Scientist: The binder, an antibody Fv, covers a largely helical, charge-rich surface on a DUF4180 domain-containing protein from an unclassified Massilia.

The target is: MTTPADNILQLHGQNVLHCTADGPVISRPGDLNDLMGHAFGHKVCWLVLDKARLSPDFFVLRTRFAGEAIQKLITHGLKLAIVGDLSAELDASEALRDFIRESNRGSSVWFLADLPAVEVRLQHLN

The starting Fv is: VH: EVQLVQSGAEVKKPGESLKISCKGSGYRFSYYMSGWVRQMPGKGLEWMGDIEPLDSDIYYSEKFKVQVTISADKSISTAYLQWSSLKASDTAMYYCARDKERYGFALAYWGQGTLVTVSS VL: DIVMTQTPLSLSVTPGQPASISCRSSQSSYDSIGYFISHWYLQKPGQSPQLLIYEIDIRNEGVPDRFSGSGSGTDFTLKISRVEAEDVGVYYCMQYSPYTDTFGQGTKVEIK

Modelled complex:
Amino acid sequence: MTTPADNILQLHGQNVLHCTADGPVISRPGDLNDLMGHAFGHKVCWLVLDKARLSPDFFVLRTRFAGEAIQKLITHGLKLAIVGDLSAELDASEALRDFIRESNRGSSVWFLADLPAVEVRLQHLN
Amino acid sequence: EVQLVQSGAEVKKPGESLKISCKGSGYRFSYYMSGWVRQMPGKGLEWMGDIEPLDSDIYYSEKFKVQVTISADKSISTAYLQWSSLKASDTAMYYCARDKERYGFALAYWGQGTLVTVSS
Amino acid sequence: DIVMTQTPLSLSVTPGQPASISCRSSQSSYDSIGYFISHWYLQKPGQSPQLLIYEIDIRNEGVPDRFSGSGSGTDFTLKISRVEAEDVGVYYCMQYSPYTDTFGQGTKVEIK
Repeated sequence: MTTPADNILQLHGQNVLHCTADGPVISRPGDLNDLMGHAFGHKVCWLVLDKARLSPDFFVLRTRFAGEAIQKLITHGLKLAIVGDLSAELDASEALRDFIRESNRGSSVWFLADLPAVEVRLQHLN
Repeated sequence: EVQLVQSGAEVKKPGESLKISCKGSGYRFSYYMSGWVRQMPGKGLEWMGDIEPLDSDIYYSEKFKVQVTISADKSISTAYLQWSSLKASDTAMYYCARDKERYGFALAYWGQGTLVTVSS
Repeated sequence: DIVMTQTPLSLSVTPGQPASISCRSSQSSYDSIGYFISHWYLQKPGQSPQLLIYEIDIRNEGVPDRFSGSGSGTDFTLKISRVEAEDVGVYYCMQYSPYTDTFGQGTKVEIK
């Protein structure tokens, strides 16, 4: 047994909860509760999830999984970055491409290639 | 201003085909889900199905999925509801409606309705 | 199949008095395909339906603050703190579930 999948990191003066591909799959917004509690216990502002931590239904907009999960985090003062290769999902849905593009124009929800990309983006917020 | 304008009332006989339309204006048609809702005379509202025009994703109520065809033509911002063979029990008011937000899943903008009467 | 059950099916209300409409979903939880969310609609006599409350408790634009929604799980309530003549019509709850929507049977509200 080991659960090193969820790690507190400090990137550019901000505490980040980084959830790697090795942790349990989040299949519904309620599955975020433990991560949110962990984040608050360490004054985390950003939750960074590897896409492997999310059920494929997250990327199907009509399931409302993404909308509910994002709203839950934002309502509780957390921001979200999802990292991983989304080429297949983006190729399959123009609606998802548009959703991701709009999200990435903001400051609260990002879809990026990897953790280094998140770090660069966080550096530029200040 | 968001507007949904439906095609006019129809009087049909059993066995005839019919295609009714819902033209959206004041918004980017392809970005929003459009739904169809039936109301039989003196009865409540029934969701029939919807279409997301950008990906052409169409979903039907189990009750209606073999009875009607939902489609859209993005080039003229129009959603359609279509029967290949009408029955007298298809007599009803048919509404189209648009989602409040992109992927909000709450029908906020409604057409004026199309009354379809099917009788001998 | 989801069934939305409204109670009561008919209300006769003295103007200025409160009204309360309940809605219960036959499916108590979301499952592996996503999340459900509920809304309230009003159809005034001779008109198209209009969105009144979305996402359980958020008033749509232009909806007076005498309307409020509440609920969780399978049980949802619409309240009108003081019914006015313009509130006459049929009220429907509706639940969105992934790939399908379901309306309740409607509650007809009349003025005494």

Colleague: Initially, VH meets target S93 to D98, and both chains gather around target R62 to R64. Numbering is sequential along each chain. All structures and binding effects here are predictions, not measurements. Each candidate faces the reference, the best design so far.

Scientist: Which way, if any, would VH Y103R move binding?

Colleague: Downward, by prediction. The tyrosine rests against target L61 and A95, while arginine leaves the pose uncertain. A charge probably suits that nonpolar patch poorly.

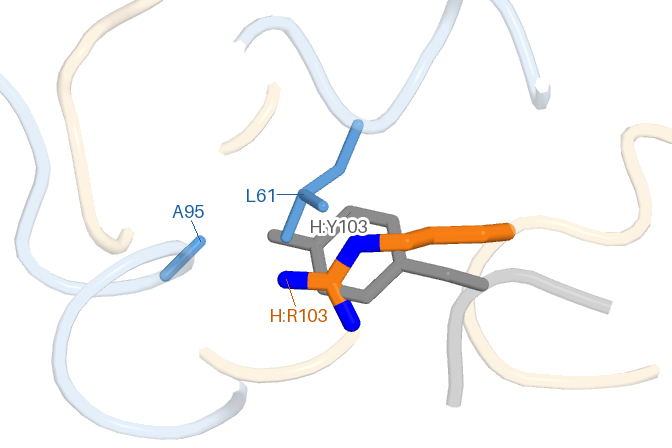
VH Y103R beside target L61 and A95, with the old side chain gray, the new orange and the target blue. Dashes in these pictures mark polar contacts in a single prediction; the discussion ignores those that don't recur across predictions.

Scientist: I only have budget for improvements. Does VL Y35L qualify?

Colleague: It qualifies; predicted binding rises, making this the reference. Tyrosine touches target R28 and P29 and shares a backbone hydrogen bond with T63. Leucine instead meets target R64 and E68, while VL E55 gains a salt bridge to R64. The smaller side chain may let the loop resettle.

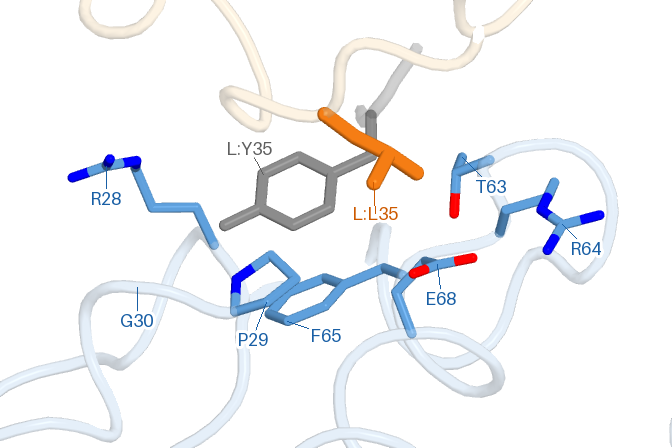
VL Y35L with target R28, P29, T63, R64 and E68.

Scientist: Does VH G104E with VL Y30W/T100Q outperform the reference?

Colleague: No, it is predicted to underperform badly, with no dependable pose. The glycine's backbone hydrogen-bonds to target R64, while VL Y30 and T100 graze target R28 and R62, respectively. Crowding is plausible, but no swap is isolated.

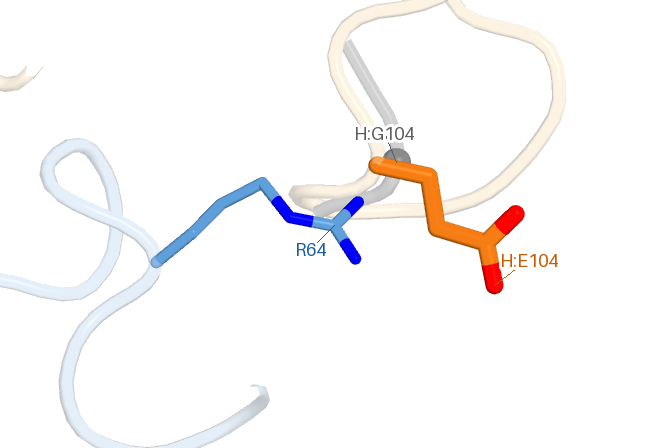
VH G104E near target R64, laid onto the earlier pose.

Scientist: How would you describe the impact of VH R102Y with VL I33D/Y96L?

Colleague: Strongly negative in the model, which cannot place the binder reliably. In the reference, VH R102 pairs with target D98, VL I33 touches target R28 and T63, and VL Y96 hydrogen-bonds to target R62's backbone. Disrupting any of these could matter.

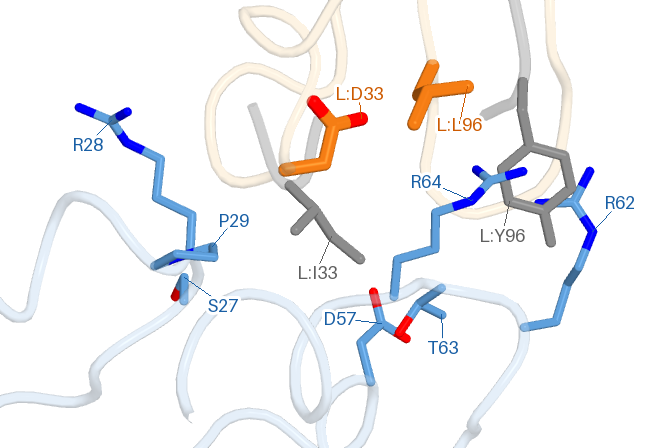
VL I33D/Y96L with target R28, R62, T63 and R64.

Scientist: Where would VH R102W move binding?

Colleague: Sharply downward, by prediction. Tryptophan cannot replace the salt bridge to target D98, which may explain why no clear pose emerges.

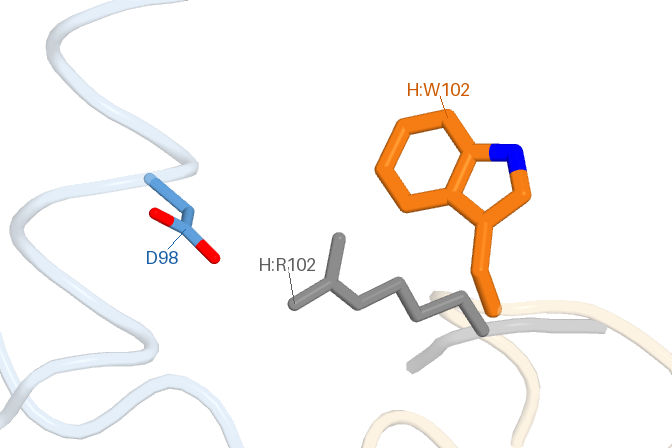
VH R102W near target D98, laid onto the earlier pose.

Scientist: Does VH D55G/Y103L earn a place in my budget?

Colleague: It doesn't; computed binding drops steeply and the pose is unresolved. Glycine lacks the side chain that hydrogen-bonds to target S93 and the E94 and A95 backbone. Leucine removes the ring against target L61 and A95. Either could be responsible.

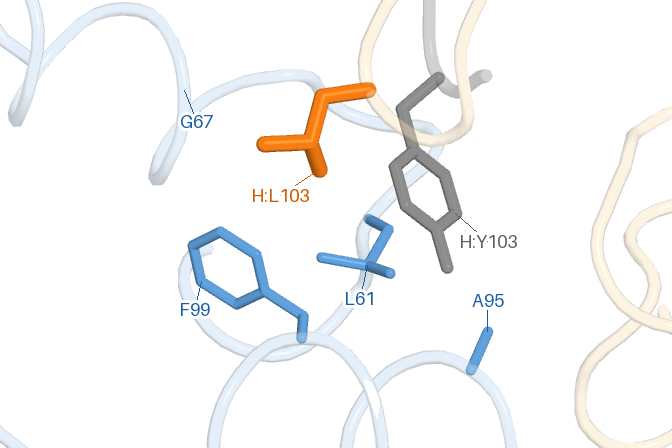
VH Y103L with target L61, G67, A95 and F99.

Scientist: Is it correct that VL Y30L/P98A outperforms the reference?

Colleague: Correct, as modelled, and both swaps carry forward. The old residues brush target R28 and touch T63, respectively; neither replacement holds a steady contact. Elsewhere, VH R28 and Y31 engage target E102, while VL E55 loses its salt bridge. The local contacts don't explain the gain, so the Fv may be shifting.

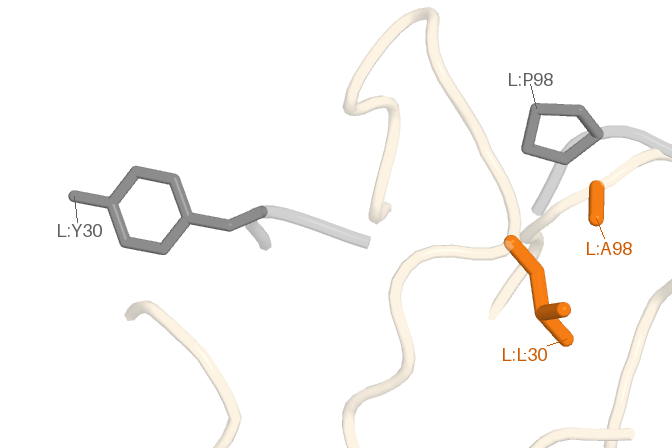
VL Y30L/P98A, with the old binder laid onto the new pose and no target residue close enough to draw.

Scientist: What impact would VH Y103L/F105L have?

Colleague: A very negative one is expected, with no trustworthy pose. VH Y103 lies against target L61 and F99, and VH F105 against target R64 and E68. Leucines probably cannot reproduce those broad ring contacts.

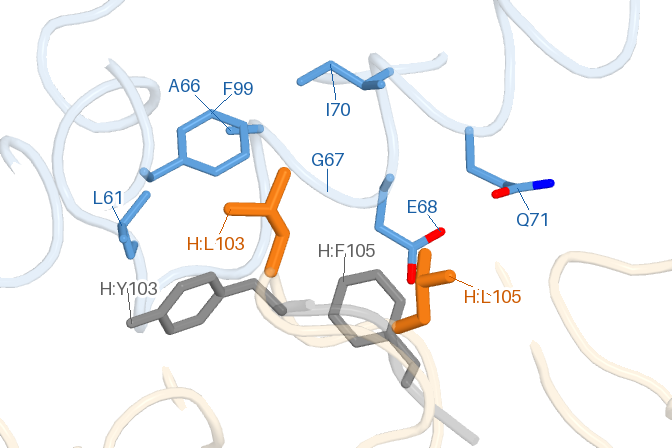
VH Y103L/F105L with target L61, E68 and F99.

Scientist: In what direction would VH E52F take binding?

Colleague: Downward, in the model. Both side chains touch target A95. Some contacts return elsewhere, but VH R28 and Y31 lose target E102, perhaps because the ring displaces the binder.

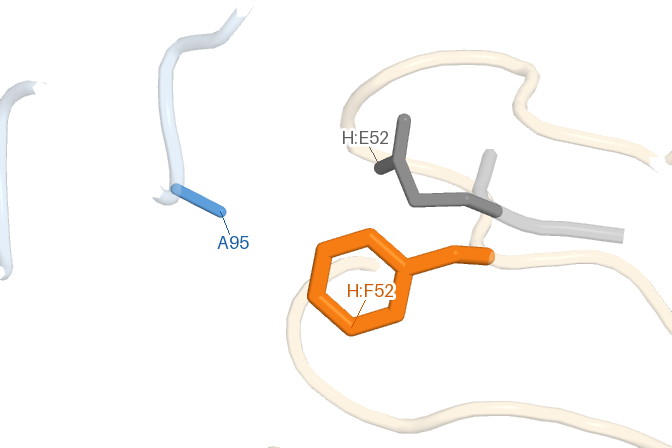
VH E52F beside target A95, with the old binder laid onto the new pose.

Scientist: Is VH D57N/R102Y worth funding?

Colleague: It isn't; predicted binding falls heavily and placement is uncertain. The swaps remove the charges that pair with target R62 and D98, respectively, and either loss might hurt.

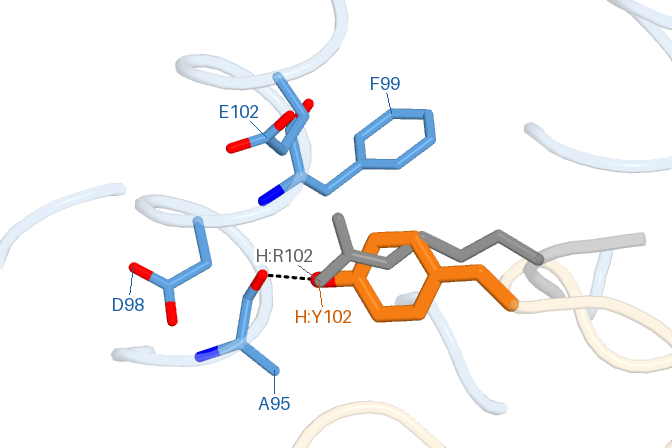
VH R102Y with target D98, F99 and E102.

Scientist: Would VH D99G/R102Y/Y103L beat the reference?

Colleague: No, it is computed to trail far behind, without a reliable pose. It gives up salt bridges to target R64 and D98, plus the ring against L61 and F99. Their contributions cannot be separated here.

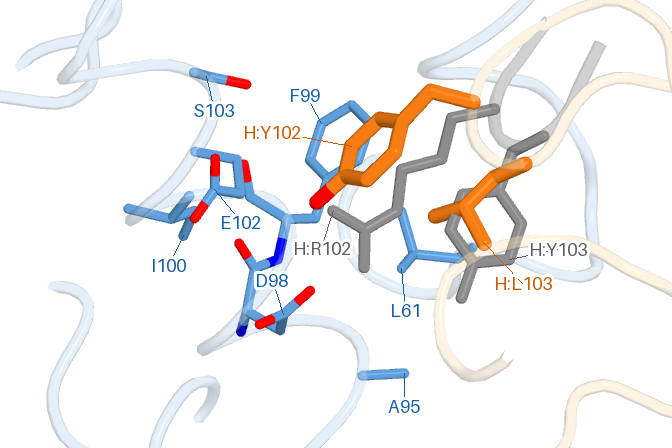
VH R102Y/Y103L near target L61, D98 and F99, laid onto the earlier pose.

Scientist: How would you rate the effect of VH I51T/L54G?

Colleague: Negative, by prediction. Threonine loses isoleucine's faint contact with target R62. Leucine sits against target E94, A95 and D98, whereas glycine only skims the first two. VH K74 gains a salt bridge to target E94, but thinner packing and lost contacts with target E102 may outweigh it.

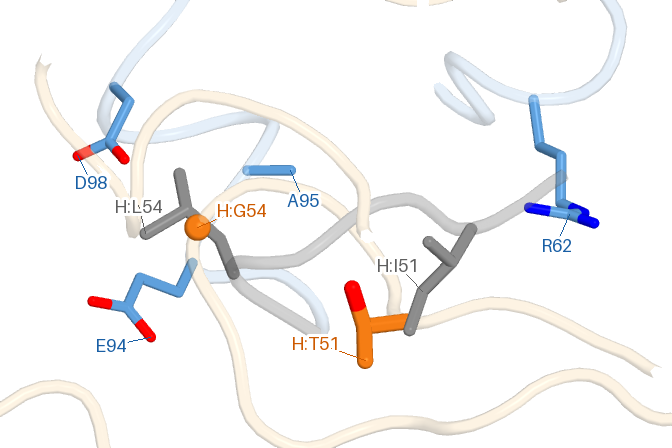
VH I51T/L54G with target R62, E94, A95 and D98.

Scientist: Which way would VH D57N alone send binding?

Colleague: Far downward, the model predicts, leaving no settled pose. Aspartate forms a salt bridge with target R62. Asparagine is similar in size but neutral, suggesting that the charge matters.

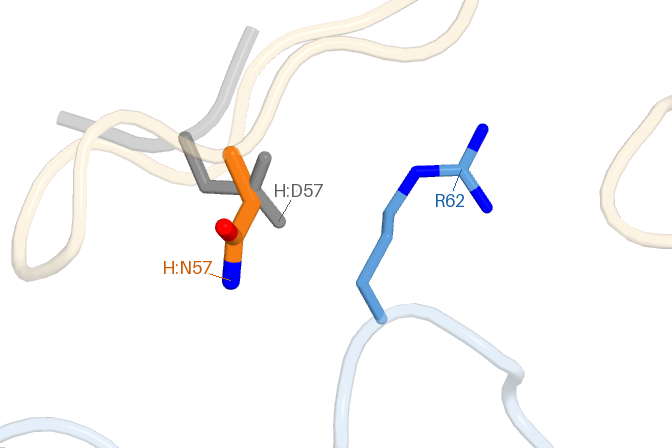
VH D57N beside target R62.

Scientist: Does VH L54A/R102W with VL G34D qualify for my budget?

Colleague: It does; modelled binding rises, and this becomes the reference. Alanine keeps contact with target E94 and A95, tryptophan lies against target F99 and E102, and aspartate pairs with target R28. Salt bridges to target D98, E102 and R64 disappear. Since VH R102W alone fares poorly in an earlier reference, its effect apparently depends on its surroundings, and no single swap earns the credit.

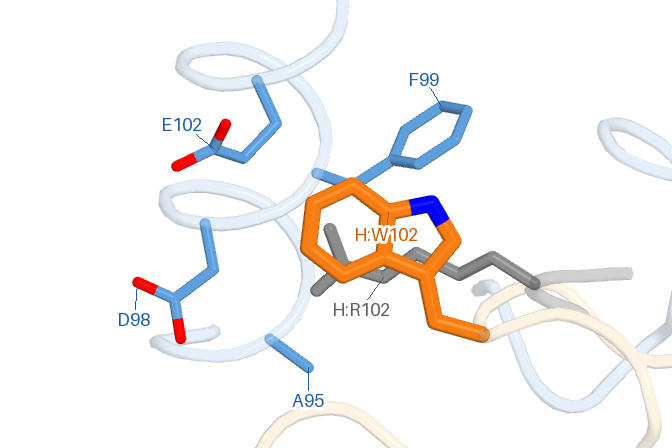
VH R102W with target D98, F99 and E102.

Scientist: Is it fair to say VH Y103L outperforms this reference?

Colleague: No, predicted binding is much weaker and the pose doubtful. The tyrosine now rests on target G67 and F99. Leucine is also hydrophobic, so tyrosine's shape or hydroxyl probably matters.

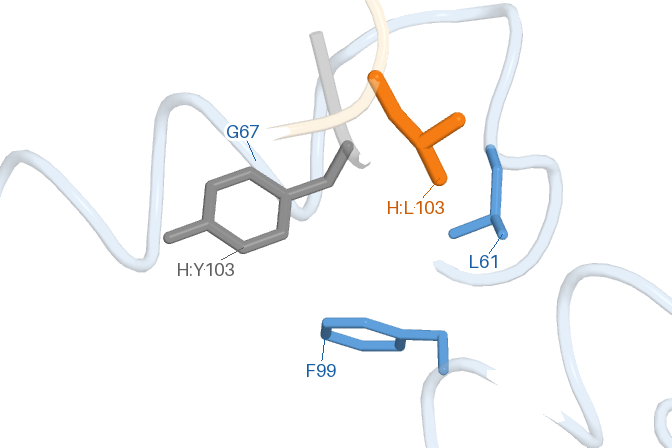
VH Y103L with target L61, G67 and F99.

Scientist: What is the impact of VH M33F?

Colleague: Positive, by prediction, so the swap stays. Methionine hardly reaches target R62, while phenylalanine packs against it, plausibly because aromatic faces suit arginine's flat, charged group. VH D99 also regains its salt bridge to target R64.

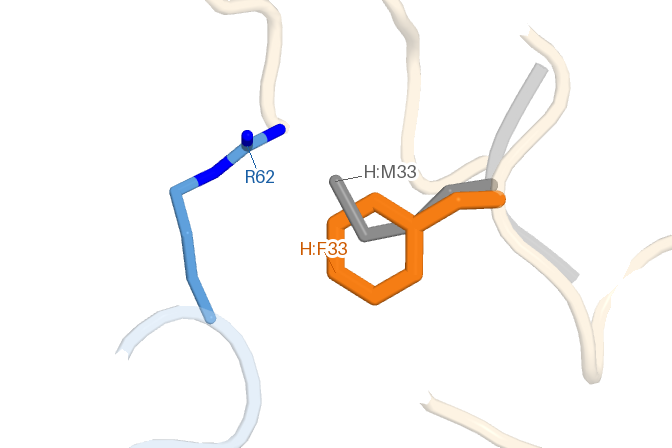
VH M33F beside target R62.

Scientist: Which design is best overall?

Colleague: That candidate, predicted to bind far better than the start. It carries VH M33F/L54A/R102W and VL Y30L/G34D/Y35L/P98A.

Its sequence is: VH: EVQLVQSGAEVKKPGESLKISCKGSGYRFSYYFSGWVRQMPGKGLEWMGDIEPADSDIYYSEKFKVQVTISADKSISTAYLQWSSLKASDTAMYYCARDKEWYGFALAYWGQGTLVTVSS VL: DIVMTQTPLSLSVTPGQPASISCRSSQSSLDSIDLFISHWYLQKPGQSPQLLIYEIDIRNEGVPDRFSGSGSGTDFTLKISRVEAEDVGVYYCMQYSAYTDTFGQGTKVEIK

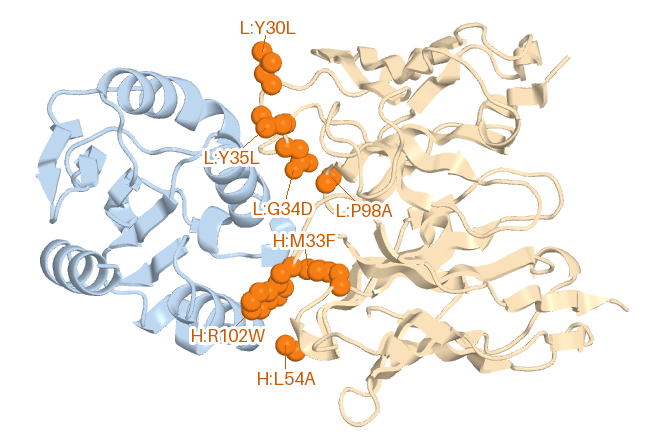
The final complex, with the target pale blue, the binder pale orange and changed side chains as orange spheres.

Scientist: What does this target want from a binder?

Colleague: The predictions favor acids and aromatic rings around its arginines. Target R62 takes VH D50 and D57, flanked by VH F33, VH Y59 and VL Y99. Target R64 takes VH D99, VL D101 and VL Y96.

They also favor rings in VH CDR3: VH Y103 against target G67 and F99, VH F105 against target E68 and Q71, and, in the final context, VH W102 against target D98, F99 and E102. Along target S93 to A95, VH D55 supplies hydrogen bonds and VH A54 modest packing, while VH R28 and Y31 offer polar partners to target E102. At VL 35, leucine is preferred to tyrosine.

They argue against neutralizing VH D57, replacing VH Y103 with leucine or arginine, putting phenylalanine at VH 52, or introducing VH W102 on its own.